# Mutating a minibinder against an archaeal thioredoxin

The target is a thioredoxin from Archaea, one of a family of small proteins that carry out thiol–disulfide exchange.

Target sequence: MKKMANEPNVDYPDSPVKVTDGTVGDVLAKYPLVILDCWAEWCGPCRMIAPVIEELAKELKGKVVFGKLNVDENMQTSSKYGIMAIPTMLVFKNGELIDQMVGAYPKTTLTNKIQKYL

Starting binder, 69 residues: SREADIRSMFRYAYIFAFILAKEDPEAAREFVRKLDELKAKGVLSDEERKEFARLYSEAMARYLEEALQ

Here is the predicted structure of the unmutated complex.
């Protein structure tokens, strides 16, 4: 079944994926656990956590898909989920928003927070 | 657009000041004062946009310092 279809690691990215108003639905439907990093160009703390998200995307490949959503370019999604501060990570499990994390956390703290969703 | 960016910048920053106030009310009041000064200028120069980014970064650092305690 799944093994015969050769799905496991071939379908999972090892780096954050760009997410837009046009693609968010497909991304949330495709992967069981998605964390959306909501950012903007003017946001200094957003730039600080970008390399942390890159690292975690590799380390958690197959368990979590990280998306990056620019809130200035994707106002339908940012409005739909009521994003009020950035960076904010929206946690989606099976296509449903189950949590959000406001702020640019250190890698250790972010890793610990993510564990409870795995 | 650039004008939409400026409105977005201040909208997020003032809301973040409210979030910060739950952890550090005095830091939030200082952040708001500095935001008000920048907003009153209307059009922001490149240097004033850098100042905004620095202020936002400082506010975020204060928030995380208190929230991670």
């Amino acid at each position: 079944m799944k093994k015969m279809a050769n799905e496991p690691n071939v379908d999972y990215p090892d780096s954050p994926v760009k997410v837009t108003d046009g693609t968010v639905g497909d991304v949330l439907a495709k992967y069981p656990l998605v964390i959306l990093d909501c950012w903007a160009e003017w946001c200094g703390p957003c730039r600080m956590i970008a390399p942390v998200i890159e690292e975690l995307a590799k380390e958690l490949k197959g368990k979590v898909v990280f998306g990056k959503l620019n809130v200035d370019e994707n106002m339908q999604t940012s409005s739909k989920y009521g994003i009020m501060a950035i960076p904010t990570m929206l946690v989606f499990k099976n296509g449903e928003l189950i949590d959000q994390m406001v702020g640019a956390y250190p890698k250790t703290t972010l890793t610990n927070k993510i564990q409870k969703y795995l | 657009s650039r004008e939409a960016d400026i409105r977005s910048m201040f909208r997020y920053a003032y809301i973040f000041a409210f979030i910060l106030a739950k952890e550090d009310p005095e830091a939030a009041r200082e952040f708001v004062r500095k935001l008000d000064e920048l907003k009153a200028k209307g059009v922001l120069s490149d240097e004033e946009r850098k100042e905004f980014a620095r202020l936002y970064s400082e506010a975020m650092a204060r928030y995380l310092e208190e929230a991670l305690q």

The site on the target consists mostly of loops. It includes W42 through P45, V71 and D72, I83 through P87, and V102 through P106, and the binder meets it with helices 1 and 3. All structures and binding outcomes here are computed, not measured.

Each variant is made from the template, meaning the best design so far, and is compared with it. Mutations are always in the binder.

1. How would Y56F change the interaction with the target? Prediction: It would weaken it greatly. Y56, on helix 3, lies against the target's W42, C43, P45 and I86 and hydrogen-bonds to the I86 backbone. Phenylalanine lacks only the hydroxyl, yet no reliable binding pose emerges, which suggests that this bond matters.

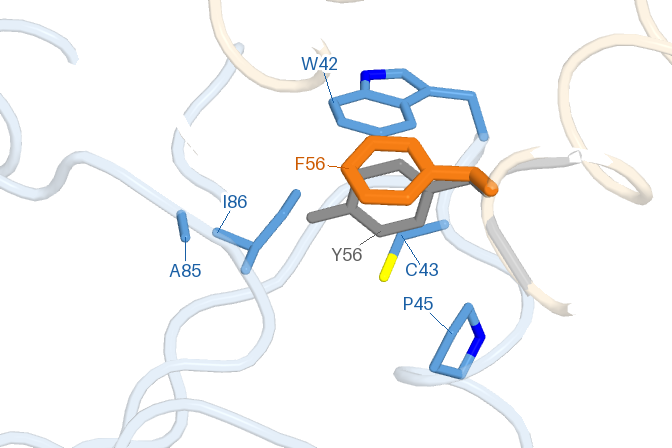
Y56F overlaid on the template's pose, with the old side chain gray, the new one orange, and target residues W42, C43, P45, A85 and I86 blue. The close-ups each come from a single predicted structure, whose polar contacts are dashed; the description keeps to bonds found in a majority of the models.

2. Is the variant with Y12I and Y56D an improvement over the template? Prediction: No, it's a large step backward. Y12, on helix 1, contacts the target's W42, V71 and I83 through I86. With both tyrosines replaced by smaller residues, the binder cannot be placed with confidence, and the two effects cannot be separated.

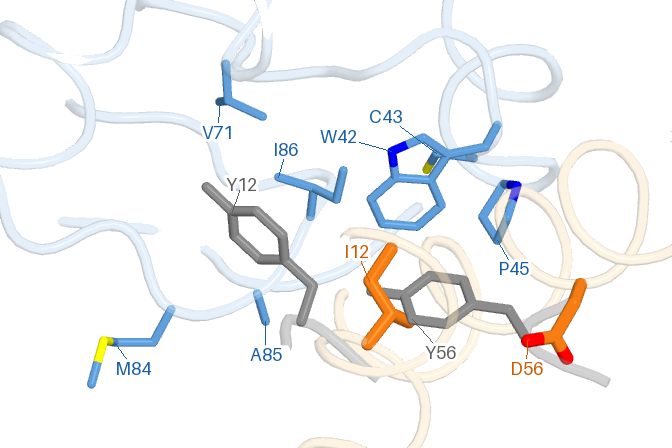
Y12I and Y56D overlaid on the template's pose, near target residues W42, P45, V71, M84 and I86.

3. If we make Y12W and Y63F, do we lose affinity? Prediction: Yes, computed affinity falls. Y12 fits among six target residues, while Y63 on helix 3 only grazes the target's V102. Tryptophan may be too bulky for that space, but the pose is uncertain and neither mutation is tested alone.

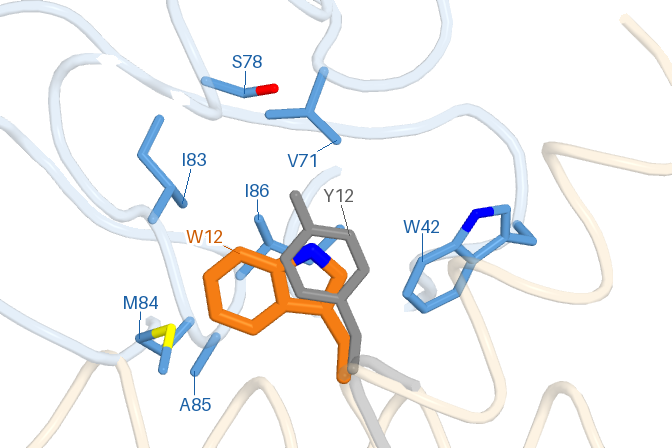
Y12W overlaid on the template's pose, near target residues W42, V71, S78 and I83 through I86.

4. Is binding lost with S57D? Prediction: No, it's expected to be preserved. S57 on helix 3 rests against the target's P45, whereas aspartate only brushes G44 and P45. The serine contact seems to contribute little. The template keeps S57.

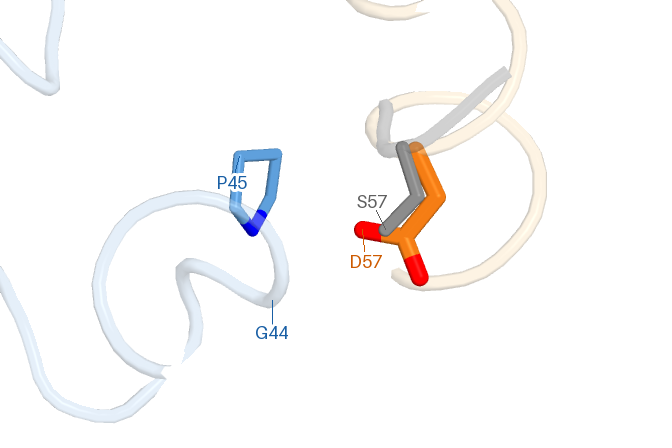
S57D beside target residues G44 and P45.

5. What does M60S do to complex formation? Prediction: Complex formation is disfavored. M60 on helix 3 touches the target's P45 and G103. Serine is probably too short and polar to fill that space, though the variant has no dependable pose to confirm this.

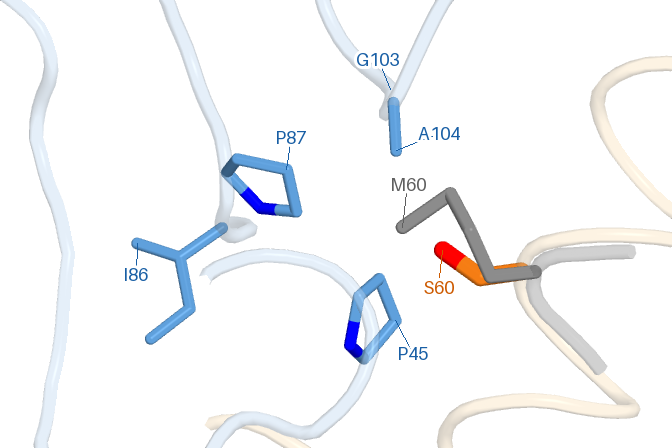
M60S with target residues P45, I86, P87, G103 and A104.

6. If we swap in M9W and Y56K, does the binder hold onto the target any differently? Prediction: Yes, it loses much of its modelled hold. M9 on helix 1 leans on the target's W42, as does Y56, and the variant's placement is unclear. Losing the tyrosine could be enough to explain the result, so the effect of M9W is unknown.

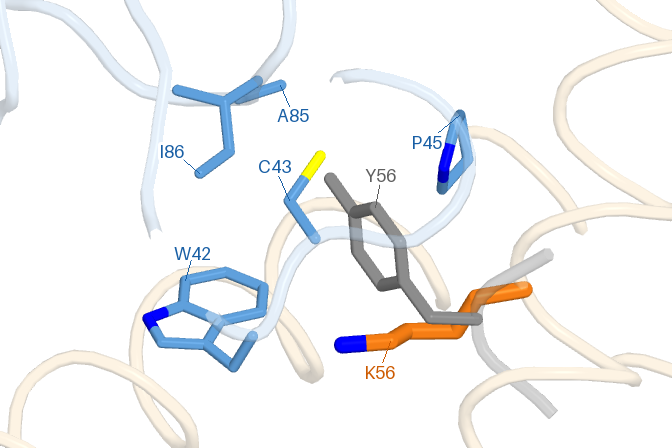
Y56K overlaid on the template's pose, near target residues W42, C43, P45, A85 and I86.

7. How would D5E change the interaction with the target? Prediction: It would strengthen it greatly. D5 on helix 1 holds a negative charge close to the target's D72, which is also negative. Glutamate, one carbon longer, settles against the target's W42, probably easing the repulsion while adding contact. Y56 stops packing against the target's I86 but keeps its hydrogen bond. D5E joins the template.

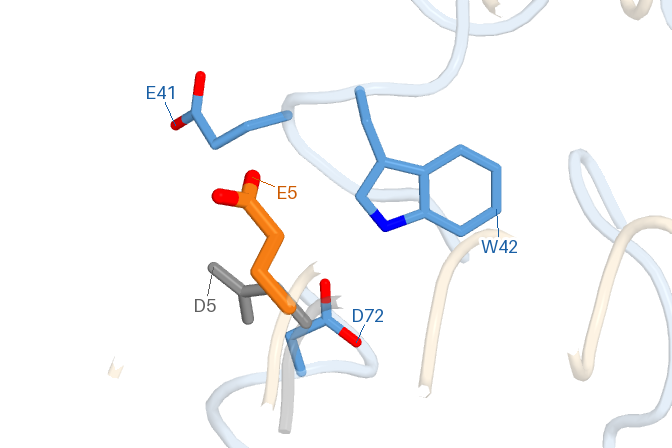
D5E with target residues E41, W42 and D72.

8. Is the A53L variant an improvement over the template? Prediction: No, it's a big step backward. A53 on helix 3 only just reaches the target's W42, and with leucine no trustworthy pose is found. A larger side chain may crowd the tryptophan: a light contact need not mean spare room.

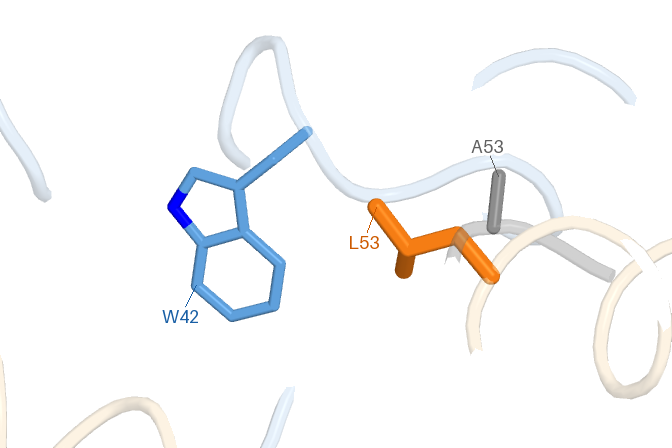
A53L beside target residue W42.

9. If we make I15V and Y56M, do we lose affinity? Prediction: Yes, computed affinity falls sharply. I15 on helix 1 touches the target's M84, and valine shortens it. Methionine cannot reproduce the hydroxyl bond from Y56 to the target's I86. That loss is the likelier cause, but the mutations come together and the new contacts are uncertain.

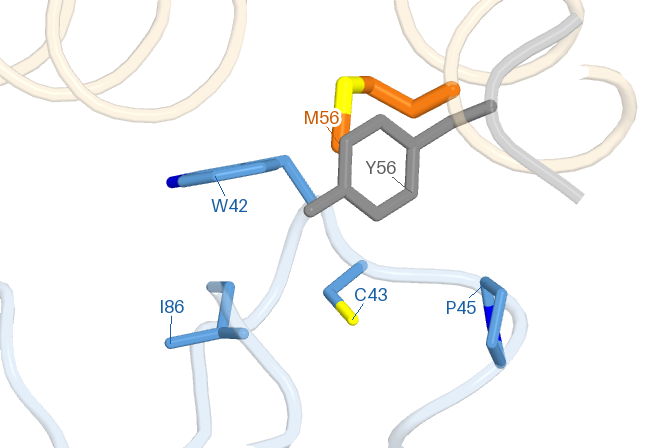
Y56M with target residues W42, C43, P45 and I86.

10. Is binding lost with M9I? Prediction: Yes, modelled binding declines steeply. M9 lies against the target's W42, and the isoleucine variant has no well-defined pose. Both residues are hydrophobic, so shape probably matters: methionine is long and flexible, while isoleucine branches close to the backbone.

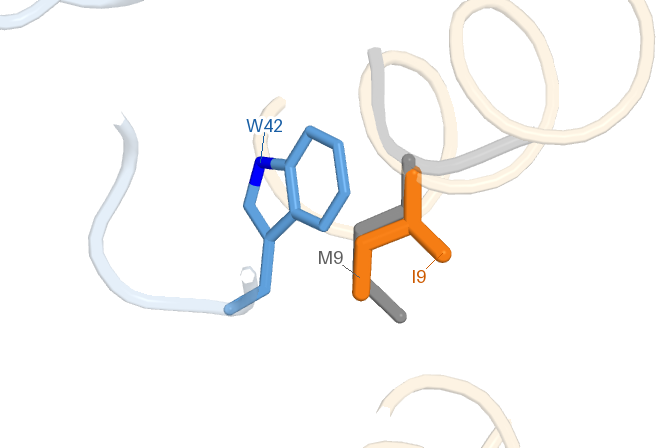
M9I overlaid on the template's pose, beside target residue W42.

11. What does F52R do to complex formation? Prediction: Complex formation is strongly disfavored. F52 on helix 3 also contacts the target's W42, and with arginine the binder cannot be reliably positioned. A charged group may be poorly tolerated among the nonpolar side chains around that ring.

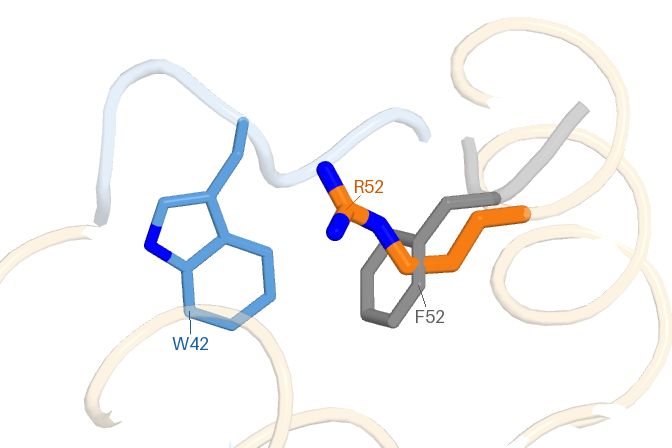
F52R overlaid on the template's pose, beside target residue W42.

12. If we swap in Y56L, does the binder hold onto the target any differently? Prediction: Yes, its expected hold is far weaker. Leucine keeps the contacts with the target's W42 and P45 but loses the hydrogen bond to the I86 backbone. Nonpolar packing alone appears insufficient here.

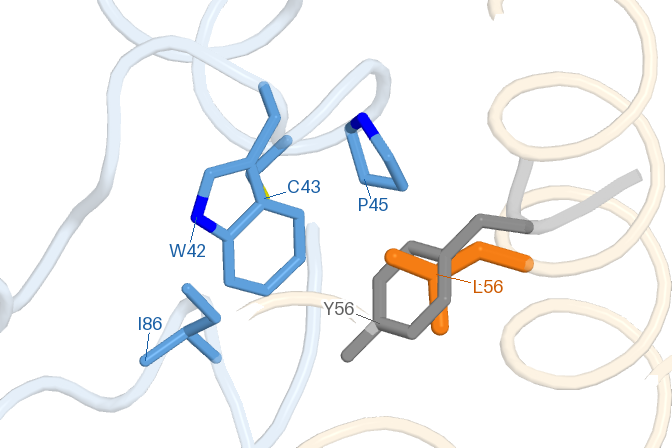
Y56L with target residues W42, C43, P45 and I86.

13. How would F52M and L68I change the interaction with the target? Prediction: They likely wouldn't change it. M52 gives up steady contact with the target's W42, while I68 on helix 3 meets the target's Y105 as leucine does. The binder's F16, Y56 and L64 gain contacts with A85, I86 and G103 respectively, while its Y12 loses I86 and its Y56 loses P45. These shifts may cancel out. Neither mutation is kept.

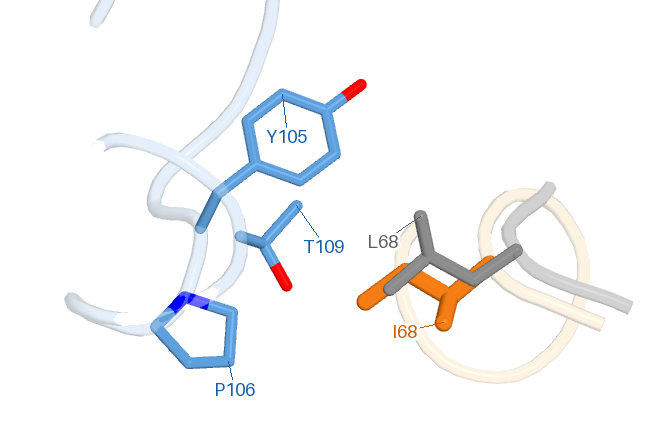
L68I with target residues Y105, P106 and T109.

14. Is the E5R variant an improvement over the template? Prediction: No, it's a step backward. Arginine trades contact with the target's W42 for a salt bridge to its D72, and Y56 regains packing against the target's I86. The W42 contact may be worth more than the charge pair, since water competes for charged groups.

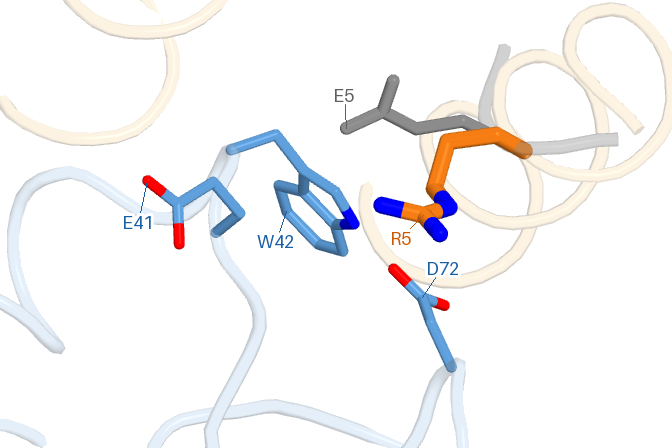
E5R with target residues E41, W42 and D72.

15. If we make L64I, do we lose affinity? Prediction: No, computed affinity rises greatly. L64 on helix 3 contacts the target's A104 and Y105, and isoleucine keeps both while adding G103. Branching near the backbone may suit the shallow surface that a glycine presents. L64I joins the template.

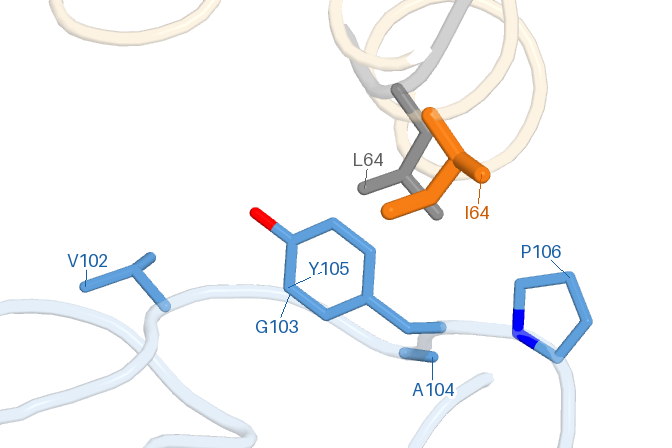
L64I with target residues V102 through P106.

16. Is binding lost with I15S and F52L? Prediction: No, modelled binding improves. S15 still touches the target's M84 and adds a hydrogen bond to its backbone, while L52 loses steady contact with the target's W42. The binder's F16, I19 and Y63 gain contacts with A85, M84 and V102 respectively, while its Y56 loses C43 and P45 and its M60 loses A104. The new bond may help, but neither mutation is isolated. Both join the template.

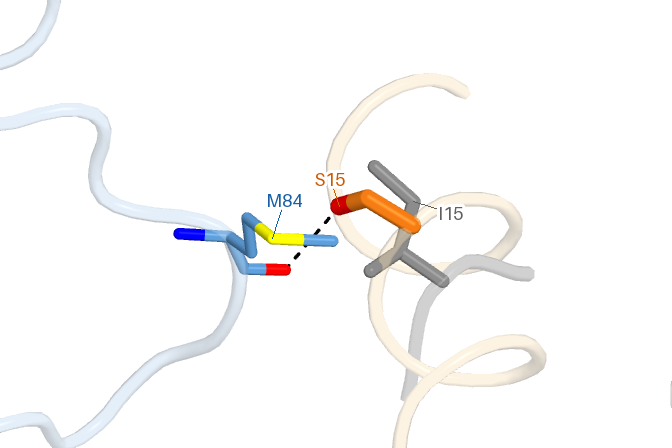
I15S beside target residue M84.

17. What does F18V do to complex formation? Prediction: Complex formation is essentially unaffected. F18 on helix 1 rests on the target's M84, and the smaller valine does too, so the ring seems unnecessary. The template keeps F18.

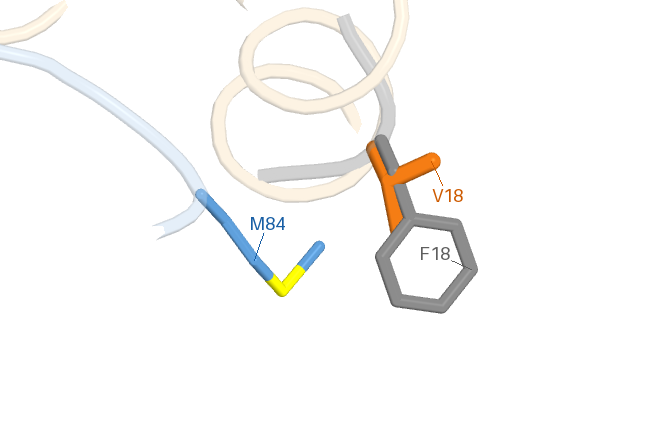
F18V beside target residue M84.

18. If we swap in F18D, does the binder hold onto the target any differently? Prediction: Not really; its expected hold is about the same. Aspartate makes no lasting contact with the target's M84, which suggests that this position is peripheral. The template is unchanged.

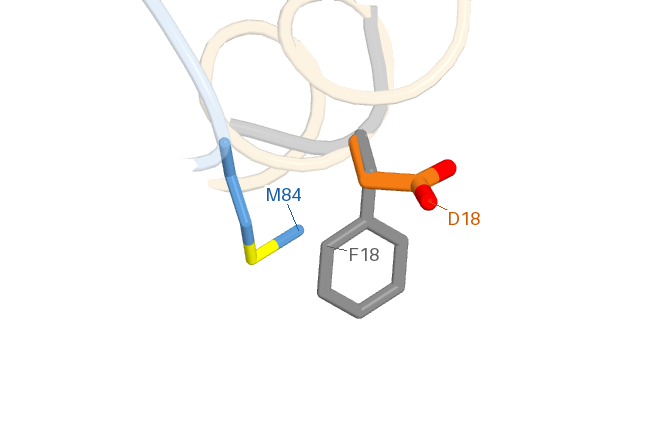
F18D beside target residue M84.

The best design overall is variant 16, which carries D5E, I15S, F52L and L64I. It is predicted to bind far better than the starting design, and its interface is modelled with confidence.

Final sequence: SREAEIRSMFRYAYSFAFILAKEDPEAAREFVRKLDELKAKGVLSDEERKELARLYSEAMARYIEEALQ

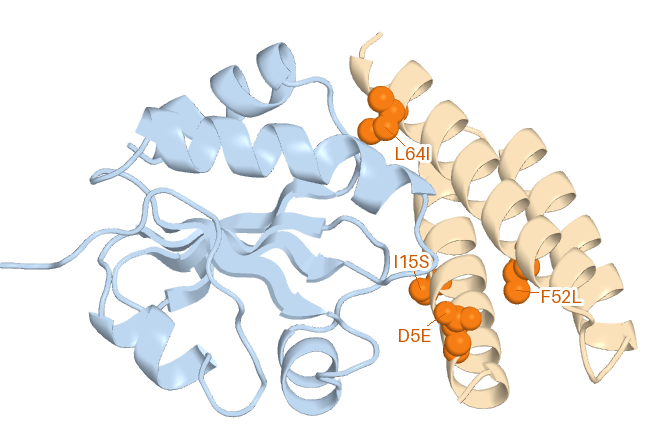
The final complex, with the target pale blue, the binder pale orange, and side chains that differ from the start as orange spheres.

## What this target wants from a binder

The predictions favor an interface built around two binder tyrosines. Y56 packs against the target's W42 and I86 and hydrogen-bonds to the I86 backbone, and every variant that replaces it fares far worse. Y12 spans the target's W42, V71 and I83 through I86, though it is only tested alongside other mutations.

Around the target's W42, the predictions favor flexible methionine over isoleucine at binder position 9, small alanine over leucine at 53, and glutamate over aspartate or arginine at 5. Along helix 3, they favor long, nonpolar methionine at 60 and branched isoleucine at 64, both reaching the target's G103. Serine at 15, bonded to the target's M84 backbone, is favored together with leucine at 52. Binder positions 18 and 57 tolerate the mutations tried.

The changes to avoid, by these predictions, are removing the Y56 hydroxyl, adding bulk at 53, putting arginine at 52 and shrinking M60 to serine. Even similar side chains deserve separate comparison, since one extra carbon or a shifted branch can greatly change predicted binding.